# Redesigning a minibinder for a YbjN domain-containing protein

The starting design was a helical minibinder of 89 residues, modelled with its third helix lying across the strands of a YbjN domain-containing protein from Myxococcia. All structures, and the effect of every mutation, were inferred from computation rather than measured.

Target sequence: MSSVEDLDSFFIQTGLQYEQIGKSTWVITPDSAHPAQIGVSADPPVVVFSIVMFTLGGQEEDHEGLFRCLLELNAELLHSSYSLQGDRVVLSGAQQLENLDFNEFQAMIDDMCMALDNHWDKLATWGRPASQSQDTGAAAEGSA

Starting binder sequence: QSYSEKLFEELKELVKENGSEELYEAFMQFLAEFLNNGGGDDDNERVLMFLFNFFADDLDLFKKVLKLFKEVAKEYKKDKKKYKKLLKR

Backbone model:
């Protein structure tokens, strides 16, 4: 029994663009103006969903307010939470892989997309390194 | 210099040259923990998500890092003592 084949139909049903990057790991491109990707990985007994939401700046003294904000946003989330991985603020969640159906799969994707849409601007008030942004502004001028 | 040493150095240089010092330190800590836990034969998907979270903004870099990481993990299973020395560096 293959977890890849069980999930493959779910990705198709979302109607979103996706790419498989490992045996049981995919990347979904949400329909959003924000430059984010949703990573999805089946690691029995769970499937894990992840978005890198924000890259920290280099100033630790400014981070206390950001961390308080992240903890407060966690209290608003139902299926996911913010955490830190190096200088990345990551929104992630997990679901039981056994008996997972499309409605549960789509619900996690929807929650993460809503978090992306609703939290992006609030988190941006804490500053982002402009030189490392996936924003097309700087990259478009230097491309070629 | 052995094949496994070349792989390890290539992986370190790739991450160091393409990320912040904080990213490099977190990555090296994860790599050490992953290898010290036996290299997890069936844990590659956890590795993929951890690496994705570091490199999601550059999928081409992510794929390069992932390829080297898998090769390092494969070589680690052949000679665990060698890699403990390399992680120290």
């Amino acid at each position: 029994m293959s977890s890849v084949e069980d999930l493959d139909s779910f990705f198709i049903q979302t109607g979103l663009q996706y790419e498989q990057i490992g045996k049981s790991t995919w990347v979904i491109t949400p329909d959003s103006a924000h430059p984010a990707q949703i990573g999805v990985s089946a690691d029995p007994p769970v499937v894990v969903f992840s978005i890198v939401m924000f890259t920290l700046g280099g100033q630790e003294e400014d981070h206390e307010g950001l961390f308080r904000c992240l903890l407060e946003l966690n209290a608003e989330l139902l299926h996911s939470s913010y955490s830190l991985q190096g200088d990345r603020v990551v929104l992630s969640g997990a679901q039981q892989l056994e008996n997972l159906d499309f409605n549960e799969f789509q619900a996690m994707i929807d929650d993460m997309c809503m978090a992306l849409d609703n939290h992006w601007d609030k988190l941006a008030t804490w500053g982002r390194p402009a030189s490392q942004s996936q924003d097309t502004g700087a990259a478009a001028e230097g491309s070629a | 210099q052995s094949y496994s040493e070349k792989l390890f150095e290539e992986l370190k240089e790739l991450v160091k040259e393409n990320g912040s010092e904080e990213l490099y330190e977190a990555f090296m800590q994860f790599l050490a923990e992953f290898l010290n836990n036996g290299g997890g034969d069936d844990d590659n998907e956890r590795v993929l998500m951890f690496l994705f979270n570091f490199f999601a903004d550059d999928l081409d870099l992510f794929k390069k890092v992932l390829k080297l990481f898998k090769e390092v993990a494969k070589e680690y299973k052949k000679d665990k003592k060698k890699y403990k020395k390399l992680l120290k560096r």

Early in helix 3, binder E45 hydrogen-bonded to target T25, which binder L48 also touched. In the middle, binder M49 lay over target G39, S41 and S50, while binder F52 covered target V27, Q37, I38 and G39. Farther along, binder F50, N53 and F54 gathered around target Q85, and binder A56 met target V52. From helix 4, binder F62 rested on target I21 and binder K63 formed a salt bridge with target E19.

Each trial introduced mutations into the best binder so far, called the parent sequence.

## Trial 1

The combination D42→H, F54→Y and F62→K was predicted to be deleterious. In the parent sequence, binder F54 lay against target Q85 and R88, binder F62 covered target I21, and binder D42 had no stable partner. The variant could not be placed reliably. A charge beside the nonpolar isoleucine or an added hydroxyl at position 54 may have been costly, but their effects could not be separated.

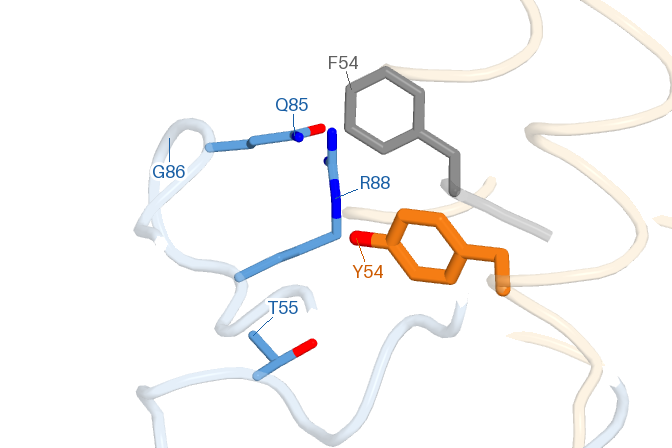
Binder F54→Y is shown with the old side chain in gray, the new in orange, and target T55, Q85, G86 and R88 in blue. Only one of the repeated predictions is pictured each time, with dashes for its possible hydrogen bonds; the text counts only contacts that most of the models share.

## Trial 2

Together, N53→T and F62→Y were predicted to be neutral, and neither was kept. Binder N53 had hydrogen-bonded to target S50 and Q85. Threonine remains polar, and tyrosine preserves a ring that could cover target I21, which might explain the tolerance. The variant's position was too uncertain to confirm either idea.

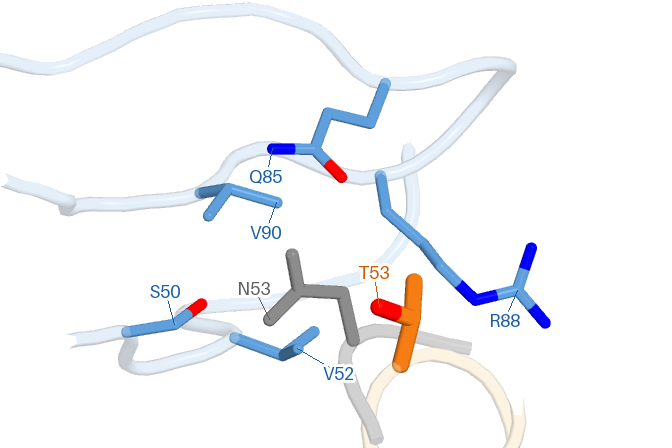
Binder N53→T is shown among target S50, V52, Q85, R88 and V90.

## Trial 3

With E45→D and F52→I, computed binding went down. Aspartate shortened the acid that had reached target T25, while isoleucine replaced the ring lying over target G39. Glycine leaves an open patch on a strand, which a flat ring may cover better than a branched side chain. No dependable arrangement emerged to show which mutation mattered.

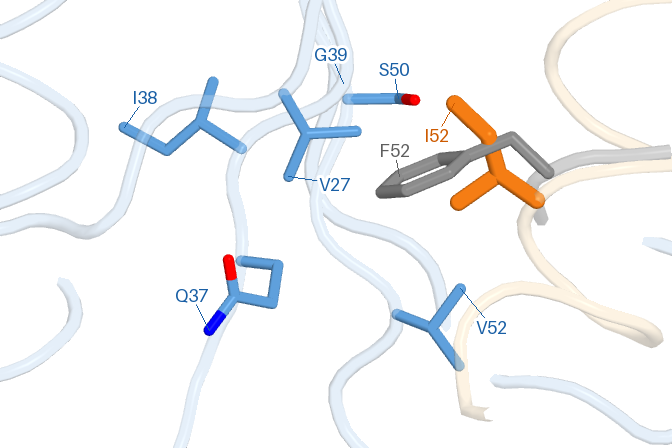
Binder F52→I is shown facing target V27, Q37, I38 and G39.

## Trial 4

Introducing R46→E, F62→L and K63→Y left computed binding about level, so the parent sequence stood. Binder L62 lost touch with target I21, but binder Y63 reached that residue and replaced the salt bridge to target E19 with a hydrogen bond. Binder K70 also bonded to the backbone of target I21, and position 46 had no steady partner in either form. Gains and losses may have cancelled.

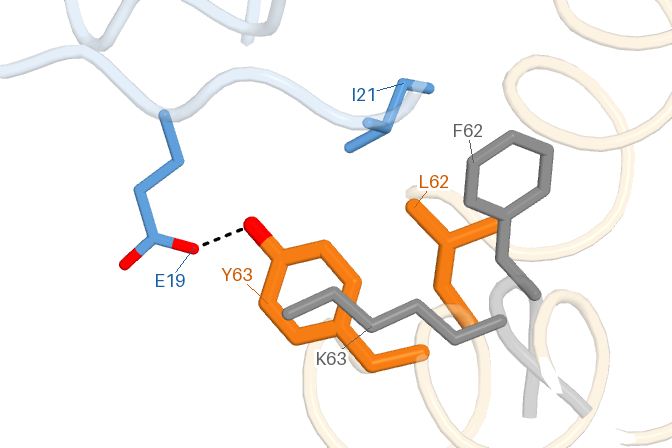
Binder K63→Y and F62→L are shown beside target E19 and I21.

## Trial 5

The pair E45→H and F52→T was disfavored by the calculation. It removed both the carboxylate bonded to target T25 and the ring spanning target V27 and G39. The new contacts could not be established, but a small polar threonine would be expected to leave much of that strand surface uncovered.

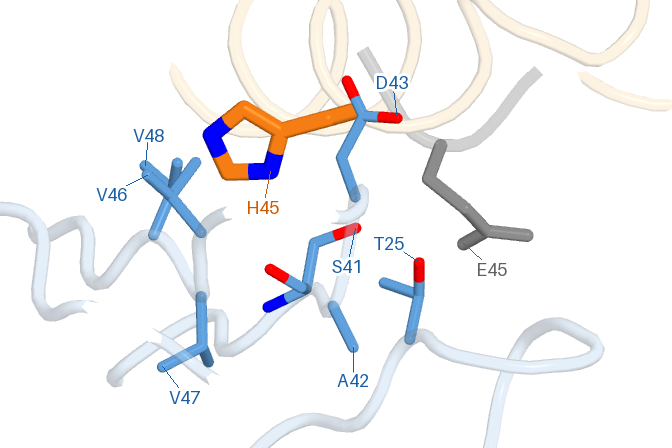
Binder E45→H, laid onto the earlier design's pose, is shown near target T25, S41, D43 and V48.

## Trial 6

On its own, F50→L was predicted to be neutral and was not adopted. Like the phenylalanine, binder L50 touched target Q85 and hydrogen-bonded to it through the binder's main chain. Elsewhere, binder M49 gained contact with target V40 as binder L48 left target T25. The ring at position 50 appeared dispensable, plausibly because a backbone bond does not require it.

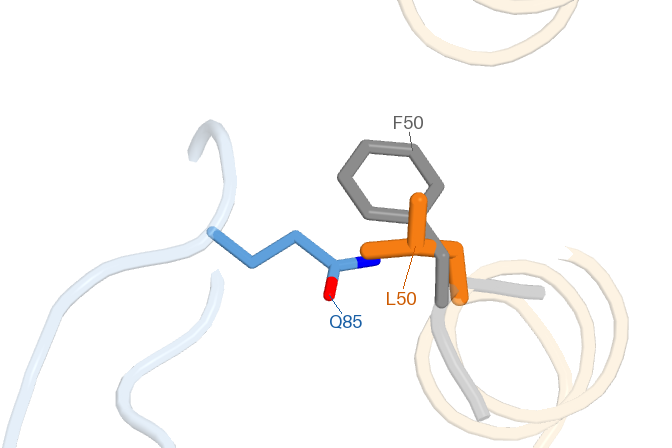
Binder F50→L is shown next to target Q85.

## Trial 7

A variant carrying S20→L and F62→W was less likely to bind, by the model. Binder S20, in a loop, had only grazed target D87, whereas binder F62 had rested on target I21. Tryptophan may have been too bulky, or leucine ill suited to a loop near an acid. Without a trustworthy placement, the cause remained open.

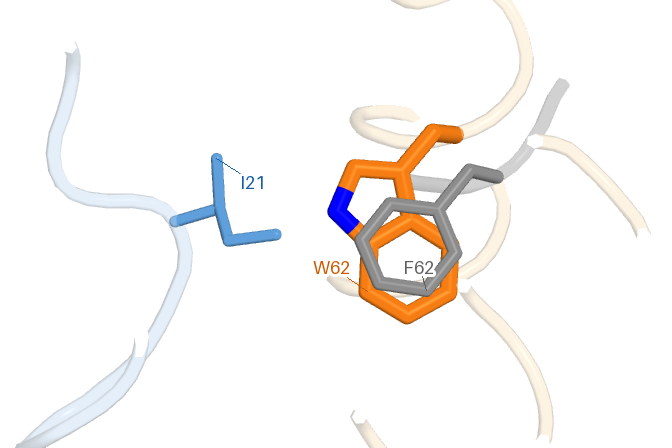
Binder F62→W is shown beside target I21.

## Trial 8

The mutations E45→K and F50→P were predicted to destabilize the complex. Although the resulting geometry was uncertain, both carried chemical risks. Lysine cannot accept the hydrogen bonds that glutamate could take from target T25. Proline tends to distort a helix, and here it entered where the binder's backbone had bonded to target Q85.

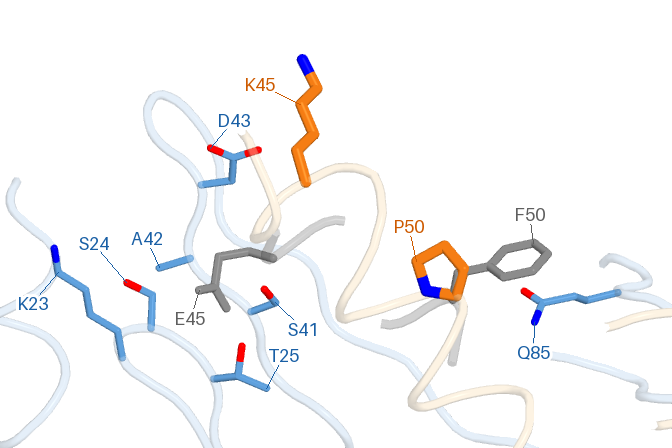
Binder E45→K and F50→P are shown with target K23, S24, T25, D43 and Q85.

## Trial 9

Together, G19→A and L48→I were predicted to be beneficial, and both entered the parent sequence. Binder I48 kept the contact with target T25, while position 19 still had no steady partner. Nearby, binder R46 gained a salt bridge to target D43 and binder M49 reached target V40. Alanine may have stiffened its loop, or isoleucine adjusted the seating of the helix; neither was tested alone.

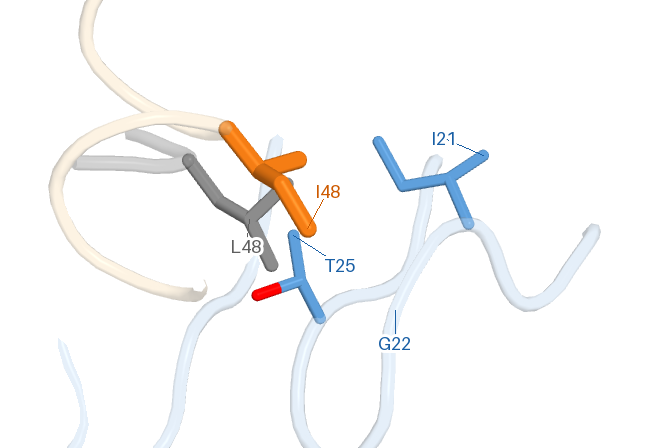
Binder L48→I is shown with target I21, G22 and T25.

## Trial 10

With S20→K, E45→D and M49→F, computed binding hardly moved, and the parent sequence was retained. Binder D45 hydrogen-bonded to the backbone of target K23, S24 and T25 and to the hydroxyls there, while binder F49 covered target G39, S41, V48 and S50. However, binder F50 and N53 lost their bonds to target Q85, perhaps offsetting any gain. Binder K20 made no lasting contact.

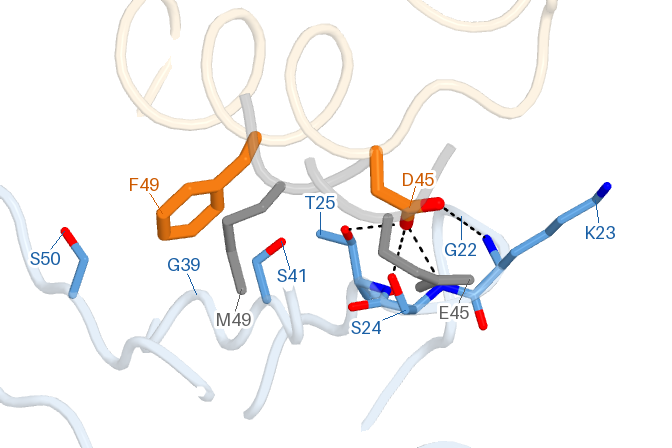
Binder E45→D and M49→F are shown against target K23, S24, T25, G39, S41 and S50.

## Trial 11

The set E22→R, E45→S and N53→F was disfavored by the calculation. Replacing binder E22 removed an acid from beside target D87, but the arginine found no partner. Binder S45 only brushed target S24 and T25, where glutamate had formed hydrogen bonds. Binder F53 lay on target S50 and V52 without the asparagine's bonds to target S50 and Q85. These polar losses probably outweighed any relief of repulsion.

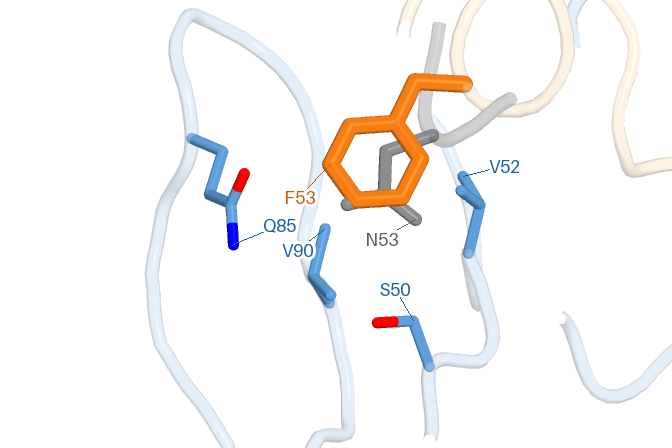
Binder N53→F is shown among target S50, V52, Q85 and V90.

## Trial 12

Pairing E45→R with F54→Y was predicted to be deleterious. The variant had no well-defined position on the target. Like lysine, arginine lacks the acceptor oxygens that had engaged the backbone of target K23 and S24. Tyrosine at binder position 54 had also appeared in the disfavored variant of trial 1, so either mutation could have contributed.

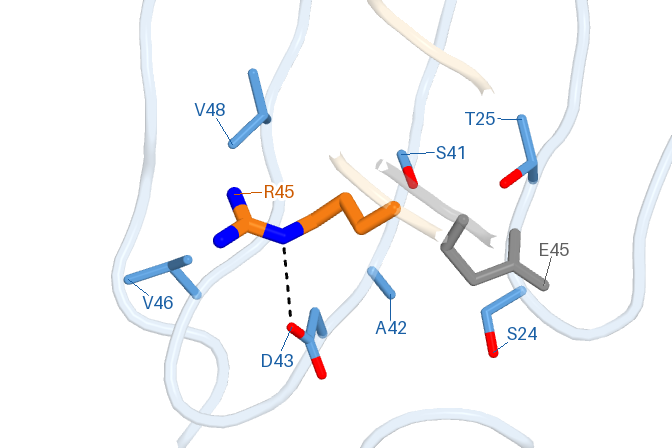
Binder E45→R is shown near target S24, T25, S41 and D43.

## Trial 13

When M49→F was combined with F50→L, computed binding fell. Binder M49 had fitted against target G39, V40, S41 and S50, but the variant's contacts were unresolved. Because F50→L had been neutral in an earlier background, suspicion fell on the rigid ring at position 49 or on the pairing. Unlike in trial 10, that ring was accompanied by binder E45 rather than D45.

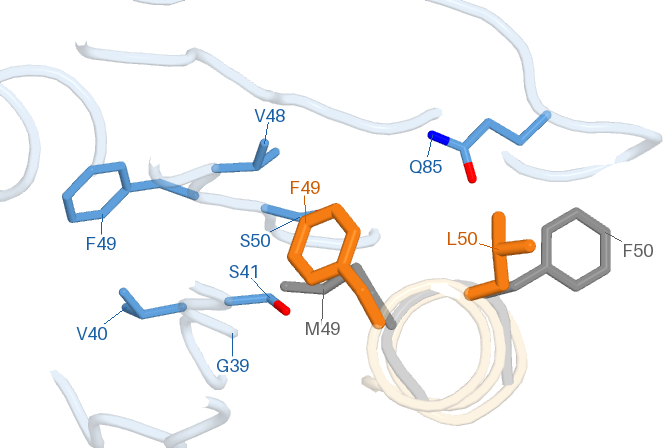
Binder M49→F and F50→L are shown with target G39, V40, S41, S50 and Q85.

## Trial 14

On its own, F54→L was predicted to stabilize the complex and was carried forward. Binder L54 kept the main-chain hydrogen bond to target R88 but no longer leaned on target Q85. Meanwhile, binder E45 left target S24 and T25 for target V46 and the like-charged D43. These contacts did not readily explain the gain, though a smaller side chain may have been easier to accommodate.

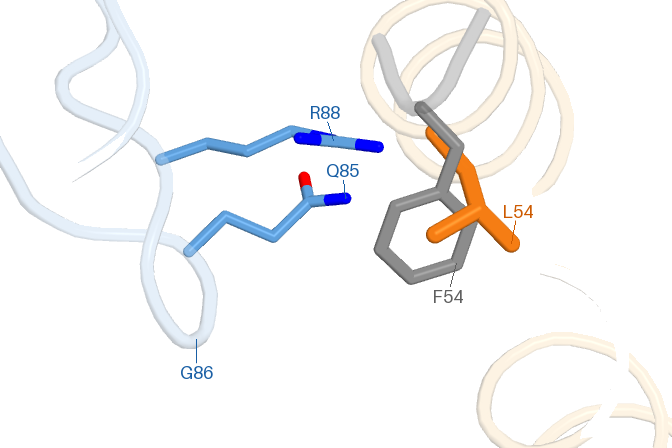
Binder F54→L is shown beside target Q85, G86 and R88.

## Trial 15

The pair E45→D and N53→L was predicted to be neutral and was set aside. The binder shifted, its D45 bonding to the backbone of target K23, S24 and T25, away from target D43. Binder L53 touched target S50 and V52 but gave up the asparagine's hydrogen bonds, and binder F50 lost its bond to target Q85. One end of the helix seemed to gain what the other lost.

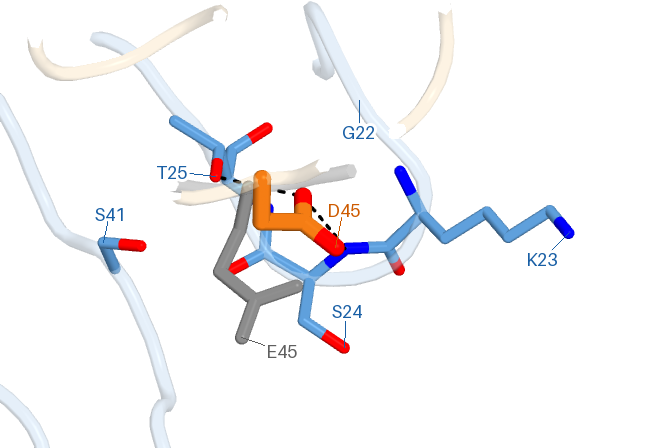
Binder E45→D is shown near target G22, K23, S24 and T25, with the old binder laid onto the new pose.

## Trial 16

With M49→F and F52→H, computed binding dropped sharply. Binder M49 and F52 had both covered target G39, so the center of the interface changed on both sides, and no reliable placement was found. Histidine is smaller and more polar than phenylalanine, and may have compounded a poor fit of binder F49 while E45 remained.

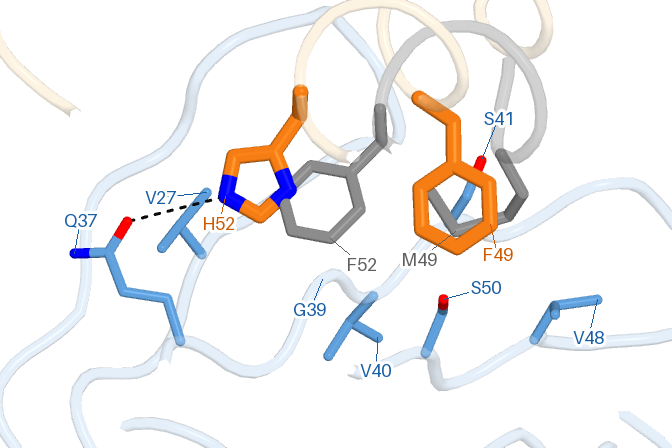
Binder M49→F and F52→H are shown over target V27, Q37, G39, S41 and S50.

## Trial 17

The set E45→D, M49→F and L86→I was favored by the calculation and gave the new parent sequence. The binder shifted, and its D45 engaged the backbone of target K23, S24 and T25, avoiding the glutamate's close approach to target D43. Binder F49 spread beyond the methionine's footprint onto target T25, V40 and S50, although binder F50 let go of target Q85.

Position 86 made no steady target contact, but an indirect effect could not be excluded. The same two interface mutations had been part of a neutral variant in trial 10, suggesting that their value depended on the surrounding sequence.

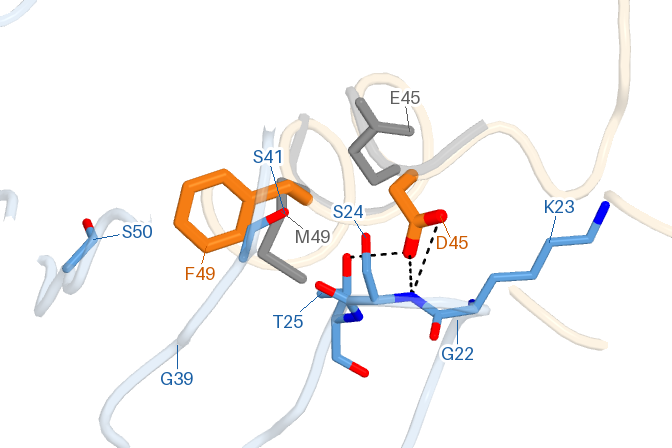
Binder M49→F and E45→D are shown with target K23, S24, T25, G39 and S41, with the old binder laid onto the new pose.

## Trial 18

A variant carrying N53→L and L59→P was more likely to bind, by the model, and both mutations were kept. Binder L53 traded hydrogen bonds with target S50 and R88 for packing against target Q85, and binder P59 lost the leucine's contact with target Q37. Elsewhere, the backbone of binder N18 bonded to target R88, and binder L23 settled against target G86 and R88.

Recruiting helices 1 and 2 may have outweighed the losses, which included the salt bridge to target E19. Since N53→L had belonged to a neutral pair in trial 15, it could not be credited alone.

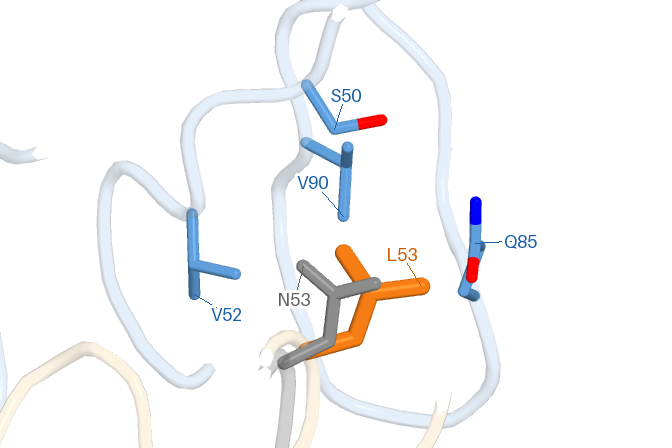
Binder N53→L is shown among target S50, V52, Q85 and V90.

## Trial 19

With K70→Q and V72→M, computed binding went up, and both joined the parent sequence. Binder Q70 hydrogen-bonded to the backbone of target I21 as lysine had, now without a positive charge. Neither residue at binder position 72 engaged the target steadily, so the contacts left the improvement unexplained.

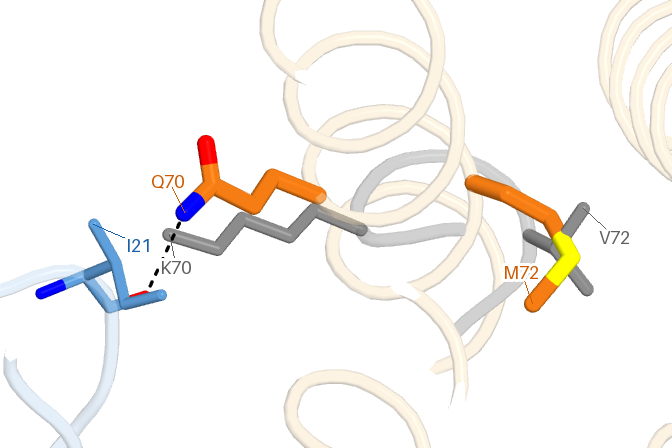
Binder K70→Q and V72→M are shown with target I21.

## The resulting design

The variant from trial 19 was the best overall, with a confidently modelled interface and predicted binding far better than at the start. It carried G19→A, E45→D, L48→I, M49→F, N53→L, F54→L, L59→P, K70→Q, V72→M and L86→I.

Final binder sequence: QSYSEKLFEELKELVKENASEELYEAFMQFLAEFLNNGGGDDDNDRVIFFLFLLFADDPDLFKKVLKLFQEMAKEYKKDKKKYKKILKR

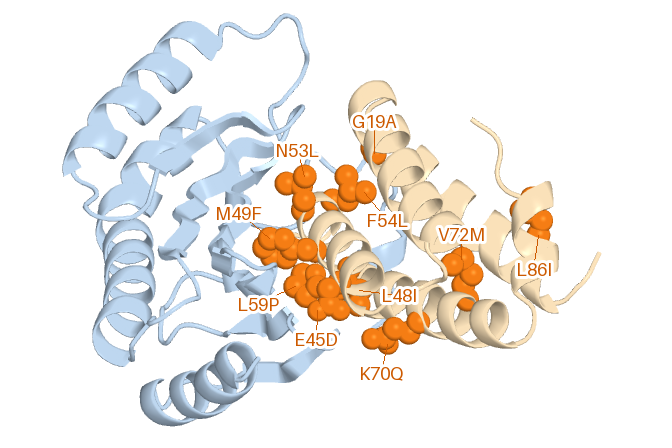
The final complex is shown with the target in pale blue, the binder in pale orange, and side chains that differ from the start as orange spheres.

## What the target wants from a binder

The predictions favored a helix with a hydrogen-bonding anchor at one end and a hydrophobic face across the target's strands. The anchor was an acid at binder position 45, ultimately aspartate, bonded to target K23, S24 and T25. At the center, binder F49 and F52 covered target G39 and its neighbors, although F49 escaped a predicted penalty only in variants that also had D45.

Near target Q85 and R88, the calculation preferred leucine to phenylalanine at binder position 54, the only gain traced to a single mutation, and accepted leucine at 53 in a suitable background. Around the rim, the favored design surrounded target I21 with nonpolar binder I48, F62 and L66, while binder Q70 bonded to its backbone. Binder D41 and R46 supplied complementary charges to target K23 and D43, respectively.

The predictions disfavored variants with a basic residue, histidine or serine at binder position 45, proline at 50, isoleucine, threonine or histidine at 52, tyrosine at 54, or lysine or tryptophan at 62. Each came with other mutations, so the best-supported lessons were those that recurred: keep an acid at 45 and phenylalanine at 52.